Student: The target is truncated hemoglobin YjbI from Breoghania: MTTLYLRLGGRENIERFTYVIFDLMRHDDILAEELDRIDHPWVIDRLNSLLVFIFGGSPFYEGASIRSDFRALLASDHHYNRFACHFQTALQANAIDATLRREAQAVIELVRDYVLERQLA

The starting design is a 69-residue minibinder: MSPREELAEARRRIRKQLREEGLEEIFDDVFEVFFQKMLQTIAAGKPLETDRFIQEALDEVKEAHRRRQ

Folding the sequences together gives this model.
Amino acid sequence: MTTLYLRLGGRENIERFTYVIFDLMRHDDILAEELDRIDHPWVIDRLNSLLVFIFGGSPFYEGASIRSDFRALLASDHHYNRFACHFQTALQANAIDATLRREAQAVIELVRDYVLERQLA
Amino acid sequence: MSPREELAEARRRIRKQLREEGLEEIFDDVFEVFFQKMLQTIAAGKPLETDRFIQEALDEVKEAHRRRQ
Repeated sequence: MTTLYLRLGGRENIERFTYVIFDLMRHDDILAEELDRIDHPWVIDRLNSLLVFIFGGSPFYEGASIRSDFRALLASDHHYNRFACHFQTALQANAIDATLRREAQAVIELVRDYVLERQLA
Repeated sequence: MSPREELAEARRRIRKQLREEGLEEIFDDVFEVFFQKMLQTIAAGKPLETDRFIQEALDEVKEAHRRRQ
């Protein structure tokens, strides 16, 4: 059985997605404001670690915690929406097909609930 | 039940059980272990076993917490 990580192209593609996402974020008026307060090499490393973990490339997140590492950058649904949009753009730019993009996006939305501590009413 | 609904349910169940045992201080650790198990399963295309993952997360974190005492 093959993980999403391998289906997305493994380490090389995940790193490529990471840099594309970061570039899109630093040119996004909303996310760029938050990035001005955060070390850029650090957030690139955190984002790569996040993507590797959530798609099954590693059994654990290599960092302090997903919540603490990302709450400042992804502080609200508004910030998260921008990130999720850029994630899709990065996959499209790297020729990931629509079915796989939907599968990956479902994981991104689950991470939203975890990071923002969303509860269903 | 969707994965998002299962995550929300697991959160409620873990918090409730820990509160009943006077262990709410380890909630974040337990919920993180559960989330890791959930994501690994989804990423591998396997069916979720939410009840089992909850119990495993509780057992693993309680054991680690007890050893630190």

Where do they meet?

Tutor: Two binder helices lie against a site that includes the target's helical residues Phe53, Ile54, Phe55, Leu110, Val111 and Tyr114, plus Pro59 and Leu120 in loops. The target also presents the charged Arg67, Asp113 and Glu117. All structures and changes in binding here are computed, not measured. Each step starts from the best design so far, and only improvements carry forward.

Student: In binder helix 1, Arg4 forms a salt bridge with target Asp113, while Arg11 grazes target Glu117 and Gln119. Would arginine 4 to glutamine with arginine 11 to threonine help or hurt?

Tutor: Hurt badly, the predictions say. No reliable bound arrangement emerges. Losing the salt bridge may contribute, but the two mutations cannot be separated.

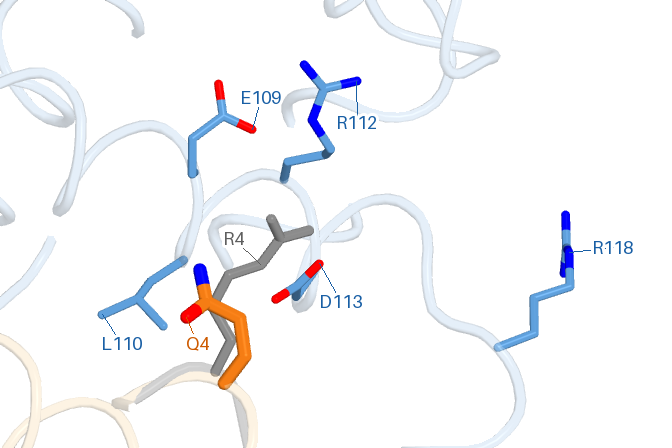
Arginine 4 to glutamine, with the old side chain gray, the new one orange, and target residues including Leu110 and Asp113 blue. Only one of the repeated predictions is pictured each time, with dashes for its possible hydrogen bonds; some don't hold up in repeat predictions, and the text doesn't count them.

Student: Does arginine 11 to histidine, replacing that glancing contact, make this a better binder?

Tutor: Yes, it is predicted to, and the mutation is kept. His11 rests against target Leu120. A compact side chain that packs while remaining polar may suit this spot.

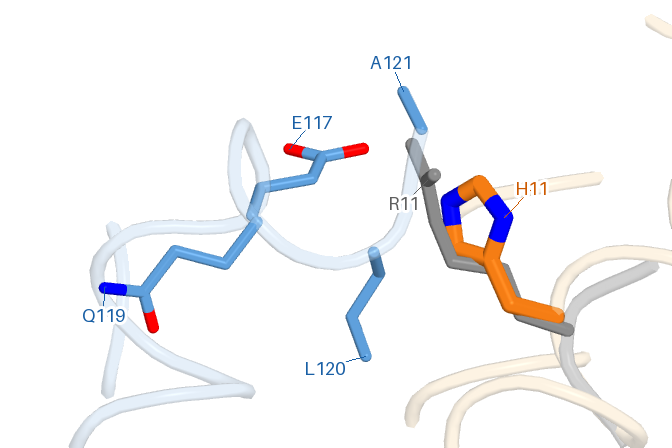
Arginine 11 to histidine, near target Glu117, Gln119 and Leu120.

Student: In binder helix 2, Phe35 sits against target Leu110, Val111 and Tyr114, and Ala44 brushes target Met1 and Thr3. Could phenylalanine 35 to tryptophan with alanine 44 to aspartate boost affinity?

Tutor: No, predicted binding drops sharply, and the binder's placement becomes uncertain. The larger ring, the new charge or both could be responsible.

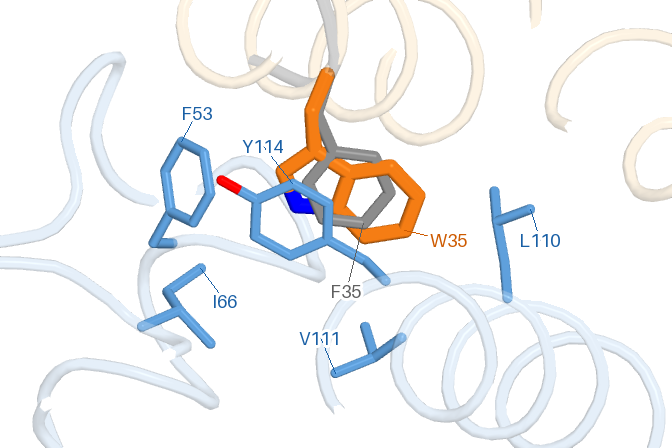
Phenylalanine 35 to tryptophan, overlaid on the earlier pose beside target Leu110, Val111 and Tyr114.

Student: Binder Pro3, in helix 1, touches target Leu110. Would proline 3 to valine help or hurt, together with alanine 44 to phenylalanine at that marginal contact?

Tutor: Hurt greatly, by prediction. Val3 still meets Leu110 and Phe44 reaches target Thr3, but binder Met38 loses Leu110. Added bulk might shift helix 2, though neither mutation is isolated.

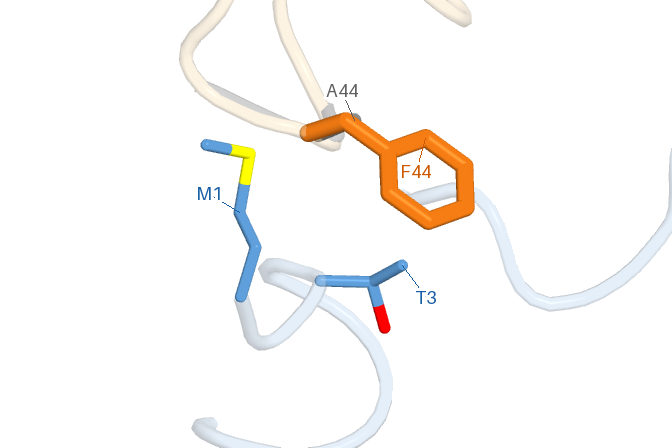
Alanine 44 to phenylalanine, near target Met1 and Thr3.

Student: Binder Ala43 lies against target Phe55 and shares a backbone hydrogen bond with target Leu4. Does alanine 43 to leucine improve the binder?

Tutor: No, it is predicted to be far worse. Leu43 touches both residues, but the hydrogen bond disappears, and binder Pro3 and Leu7 leave target Leu110. A small side chain probably lets the backbones approach closely enough to bond.

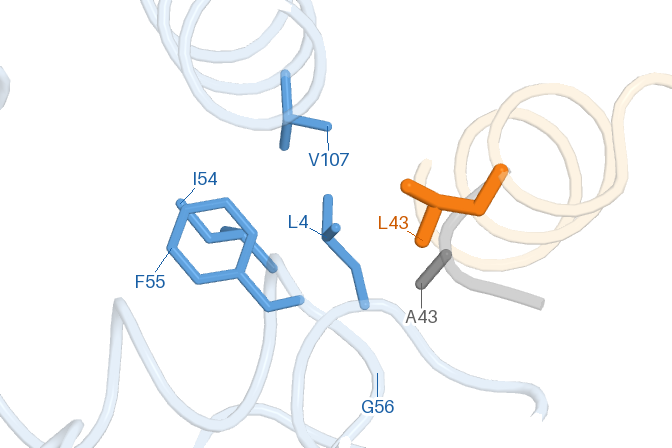
Alanine 43 to leucine, near target Leu4, Ile54 and Phe55.

Student: In helix 2, binder Asp28 forms a salt bridge with target Arg67 but also sits near the like-charged Glu117. Binder Gln36 contacts target Phe53. Could aspartate 28 to leucine with glutamine 36 to asparagine strengthen binding?

Tutor: No, it is expected to weaken. Asn36 retains Phe53, while Leu28 hardly reaches Arg67. The missing salt bridge is a plausible cause, although shortening residue 36 may also matter.

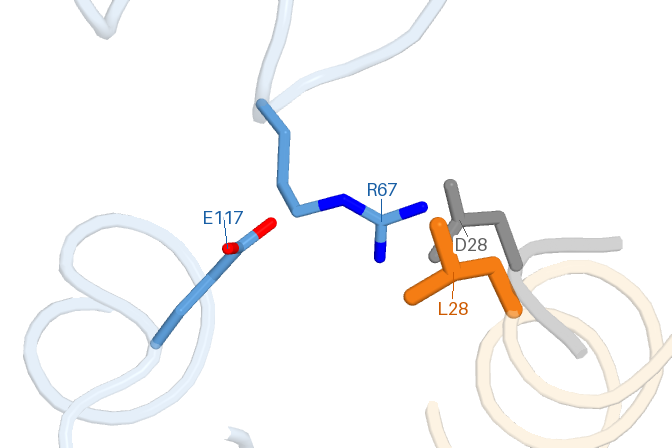
Aspartate 28 to leucine, near target Arg67 and Glu117.

Student: Binder Gln40, in helix 2, leans on target Pro59. Would glutamine 40 to alanine help or hurt?

Tutor: Hurt, according to the prediction. Ala40 has no lasting contact with the target, presumably because a methyl group cannot reach that loop.

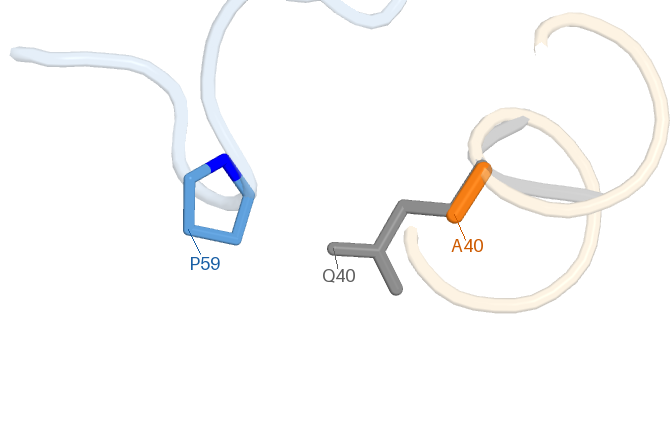
Glutamine 40 to alanine, with target Pro59.

Student: Back to binder Phe35, on its hydrophobic patch, and Ala44, by the target's first residues. Does phenylalanine 35 to isoleucine with alanine 44 to leucine make a better binder?

Tutor: No, a much worse one, as modelled. Ile35 keeps target Tyr114 but loses Leu110 and Val111, while Leu44 meets target Thr3. A short, branched side chain may be unable to span the patch, though this step changes two things.

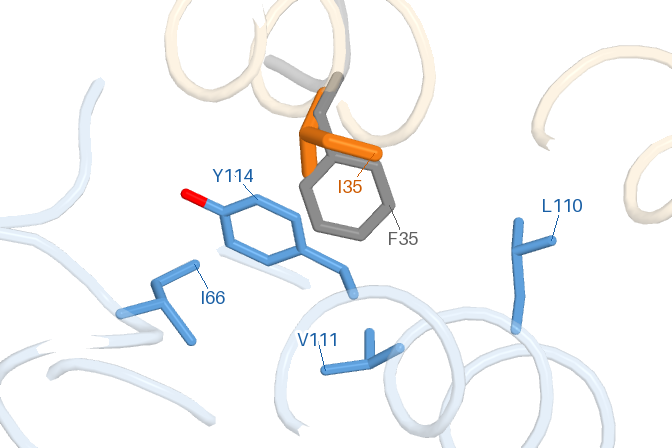
Phenylalanine 35 to isoleucine, near target Leu110, Val111 and Tyr114.

Student: Binder Phe31, a turn from Phe35, touches target Tyr114 and Leu120. Could phenylalanine 31 to leucine with phenylalanine 35 to leucine raise affinity?

Tutor: No, computed binding falls steeply. Each leucine retains only Tyr114, and binder Ala43 loses its backbone hydrogen bond. Both aliphatic replacements at 35 lose target Leu110 and Val111, suggesting that shape matters as well as hydrophobicity.

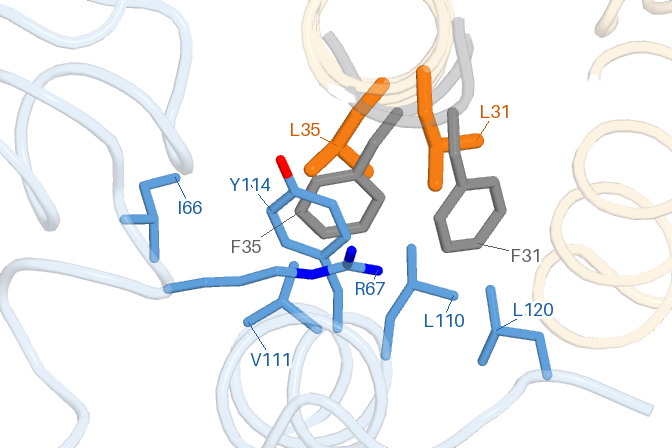
Phenylalanines 31 and 35 to leucine, near target Leu110, Val111, Tyr114 and Leu120.

Student: Would glutamine 40 to lysine help or hurt, where the binder meets target Pro59?

Tutor: The prediction is that it hurts. Lys40 only skims Pro59. Length alone seems insufficient, and neutral glutamine may lie against that ring more comfortably than a charged group.

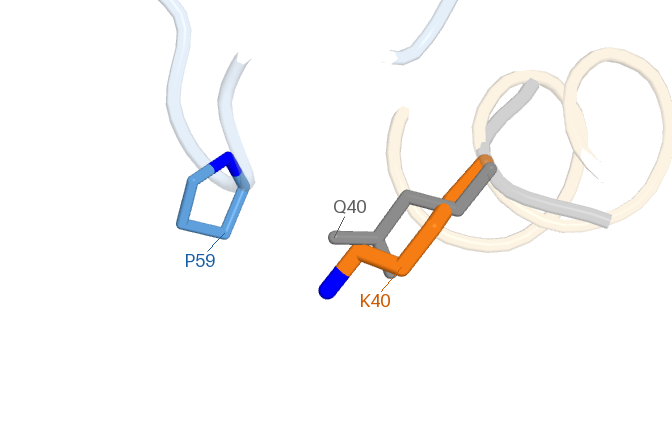
Glutamine 40 to lysine, with target Pro59.

Student: Binder Arg4 pairs with target Asp113. Does arginine 4 to glutamate make the design better?

Tutor: No, worse in the model. Glu4 contacts target Leu110 but puts a negative charge beside Asp113, probably turning attraction into repulsion.

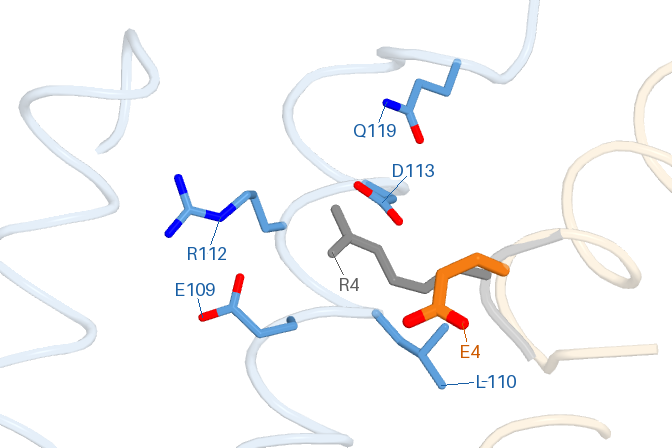
Arginine 4 to glutamate, near target Leu110, Arg112 and Asp113.

Student: Could aspartate 28 to tyrosine, at the binder's salt bridge with target Arg67, boost binding?

Tutor: No, it is predicted to reduce it. Tyr28 lies against target Arg67 and Glu117 and hydrogen-bonds to the latter. Both replacements at 28 remove the charge pair, and these extra contacts apparently cannot compensate.

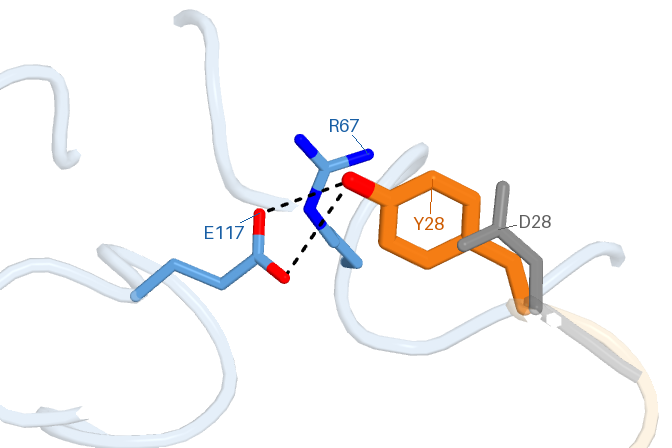
Aspartate 28 to tyrosine, near target Arg67 and Glu117.

Student: Binder Gln36 rests on target Phe53. Would glutamine 36 to lysine help or hurt?

Tutor: Help, by prediction, so it joins His11 in the best design so far. Lys36 stays on Phe53, and its long, positively charged side chain may suit an aromatic ring. Elsewhere, target Glu117 gains a hydrogen bond from binder His11 and a salt bridge from binder Arg15. These may contribute too, although binder Met38, Leu39 and Gln40 lose some packing.

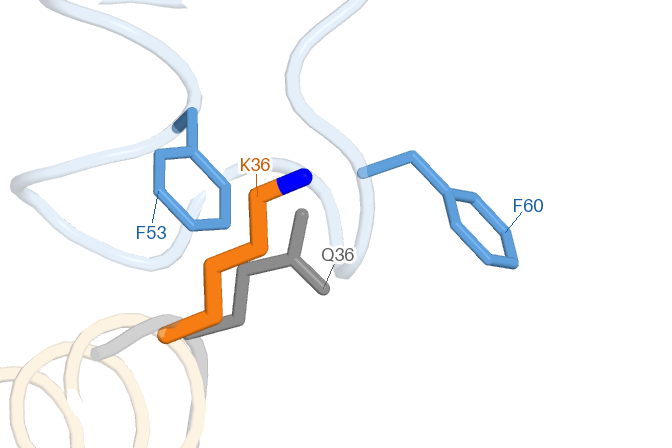
Glutamine 36 to lysine, near target Phe53 and Phe60.

Student: Binder Ile42 grazes target Val107 and Leu110, and its neighbor Ala43 sits by target Leu4 and Phe55. Does isoleucine 42 to aspartate with alanine 43 to tryptophan give a better binder?

Tutor: No, the prediction is far worse, with no dependable complex. A charge beside hydrophobic residues could be costly, as could a large ring where the backbones meet.

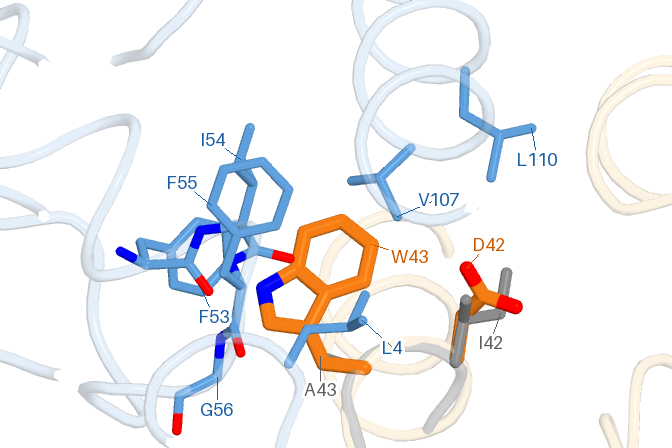
Isoleucine 42 to aspartate and alanine 43 to tryptophan, overlaid on the earlier pose near target Leu4, Phe55, Val107 and Leu110.

Student: Binder Val30, in helix 2, makes no consistent target contact. Could valine 30 to threonine boost affinity?

Tutor: No, predicted binding stays about level, so valine remains. Thr30 does not engage the target either, which likely explains why.

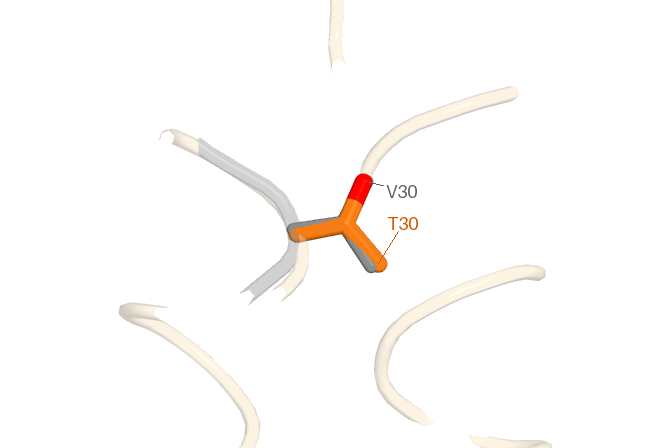
Valine 30 to threonine, with no target residue close enough to show.

Student: Binder His11 now touches target Leu120 and Glu117, hydrogen-bonding to the latter. Would histidine 11 to leucine help or hurt?

Tutor: It is expected to hurt a great deal. Leu11 keeps Leu120 but cannot form that hydrogen bond, and binder Arg15 loses its salt bridge to Glu117. A purely hydrophobic side chain seems poorly suited beside this acidic residue.

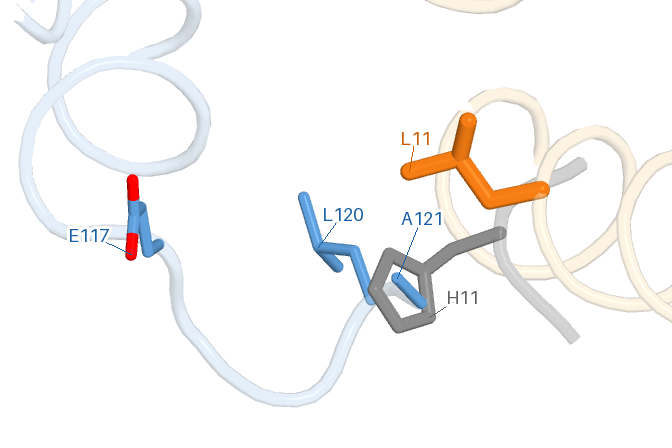
Histidine 11 to leucine, near target Glu117 and Leu120.

Student: Does phenylalanine 35 to tryptophan alone, against target Leu110, Val111 and Tyr114, improve the binder?

Tutor: No, it is modelled as far worse. Trp35 keeps Val111 and Tyr114, reaches target Phe53 and Ile66, and hydrogen-bonds to the backbone of Leu110. Those local gains do not explain the result. Binder His11 and Arg15 lose their bonds to target Glu117, so the larger ring may disturb how the binder sits.

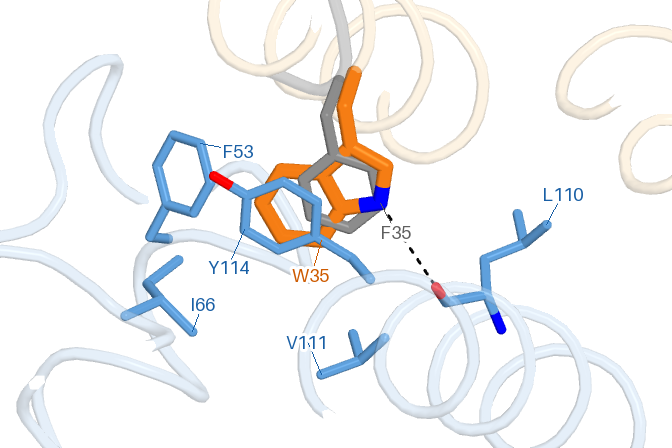
Phenylalanine 35 to tryptophan, among target Phe53, Ile66, Leu110, Val111 and Tyr114.

Student: Binder Leu7, in helix 1, currently contacts target Leu120. Could leucine 7 to valine tighten binding?

Tutor: No, a large loss is predicted. Val7 still touches Leu120, but binder His11 and Arg15 again lose their bonds to target Glu117. Valine is shorter and less favorable in helices, so it may alter the seating of helix 1.

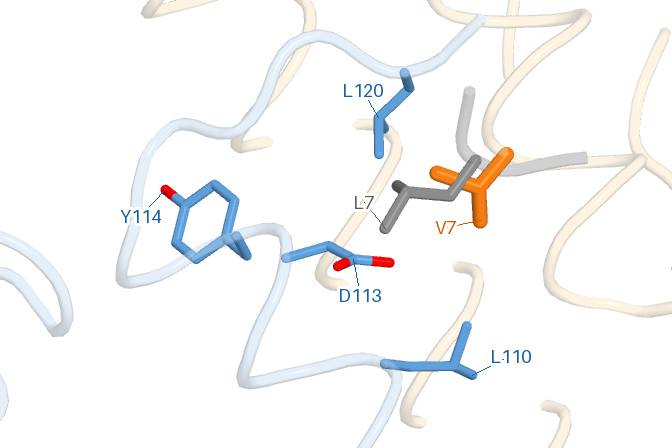
Leucine 7 to valine, near target Leu110, Tyr114 and Leu120.

Student: Binder Glu6, in helix 1, has no regular target partner, while Phe31 meets target Tyr114 and Leu120. Would glutamate 6 to arginine with phenylalanine 31 to leucine help or hurt?

Tutor: Help, the prediction says, and both are kept. Arg6 has no regular partner either, and Leu31 retains only Tyr114. Binder Arg4, Leu7 and Glu32 gain contacts with target Asp113, Tyr114 and Ser65 respectively, while His11 loses its hydrogen bond. The helices may settle differently, but neither mutation can take sole credit. The result hints that position 35 was the problem in the earlier double-leucine step.

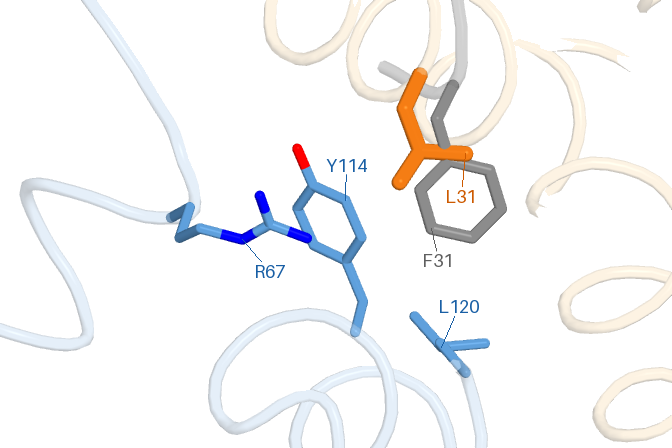
Phenylalanine 31 to leucine, near target Arg67, Tyr114 and Leu120.

Student: Which design is best overall?

Tutor: The one carrying Arg6, His11, Leu31 and Lys36: MSPRERLAEAHRRIRKQLREEGLEEIFDDVLEVFFKKMLQTIAAGKPLETDRFIQEALDEVKEAHRRRQ

It is predicted to bind far better than the starting design, and its interface is modelled with confidence.

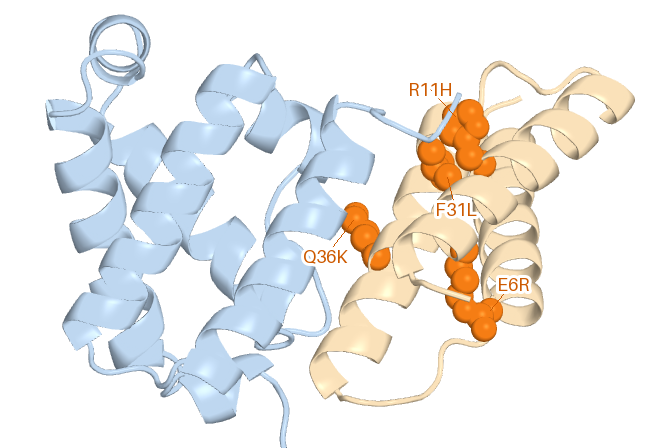
The final complex, with the target pale blue, the binder pale orange and the side chains that differ from the start as orange spheres.

Student: What does this target want from a binder?

Tutor: The predictions favor a closely fitted hydrophobic center, with binder Phe35 spanning target Leu110, Val111 and Tyr114. Tryptophan fares much worse there, as do the paired mutations containing leucine or isoleucine. Binder Leu31, Met38 and Leu39 extend that surface, Leu7 meets target Tyr114 and Leu120, and small Ala43 allows a backbone hydrogen bond to target Leu4.

Around the center, they favor polar partners on the binder: Arg4 for target Asp113, Asp28 for target Arg67, His11 by target Leu120, Lys36 on target Phe53, and glutamine at 40. Binder Glu32 also hydrogen-bonds to target Ser65 and Tyr114, though no step tests it. The predictions argue against breaking the salt bridges at 4 and 28, adding bulk at 43, shortening Leu7 to valine or making position 11 purely hydrophobic. Position 44 changes only alongside other mutations, so its preference remains unsettled.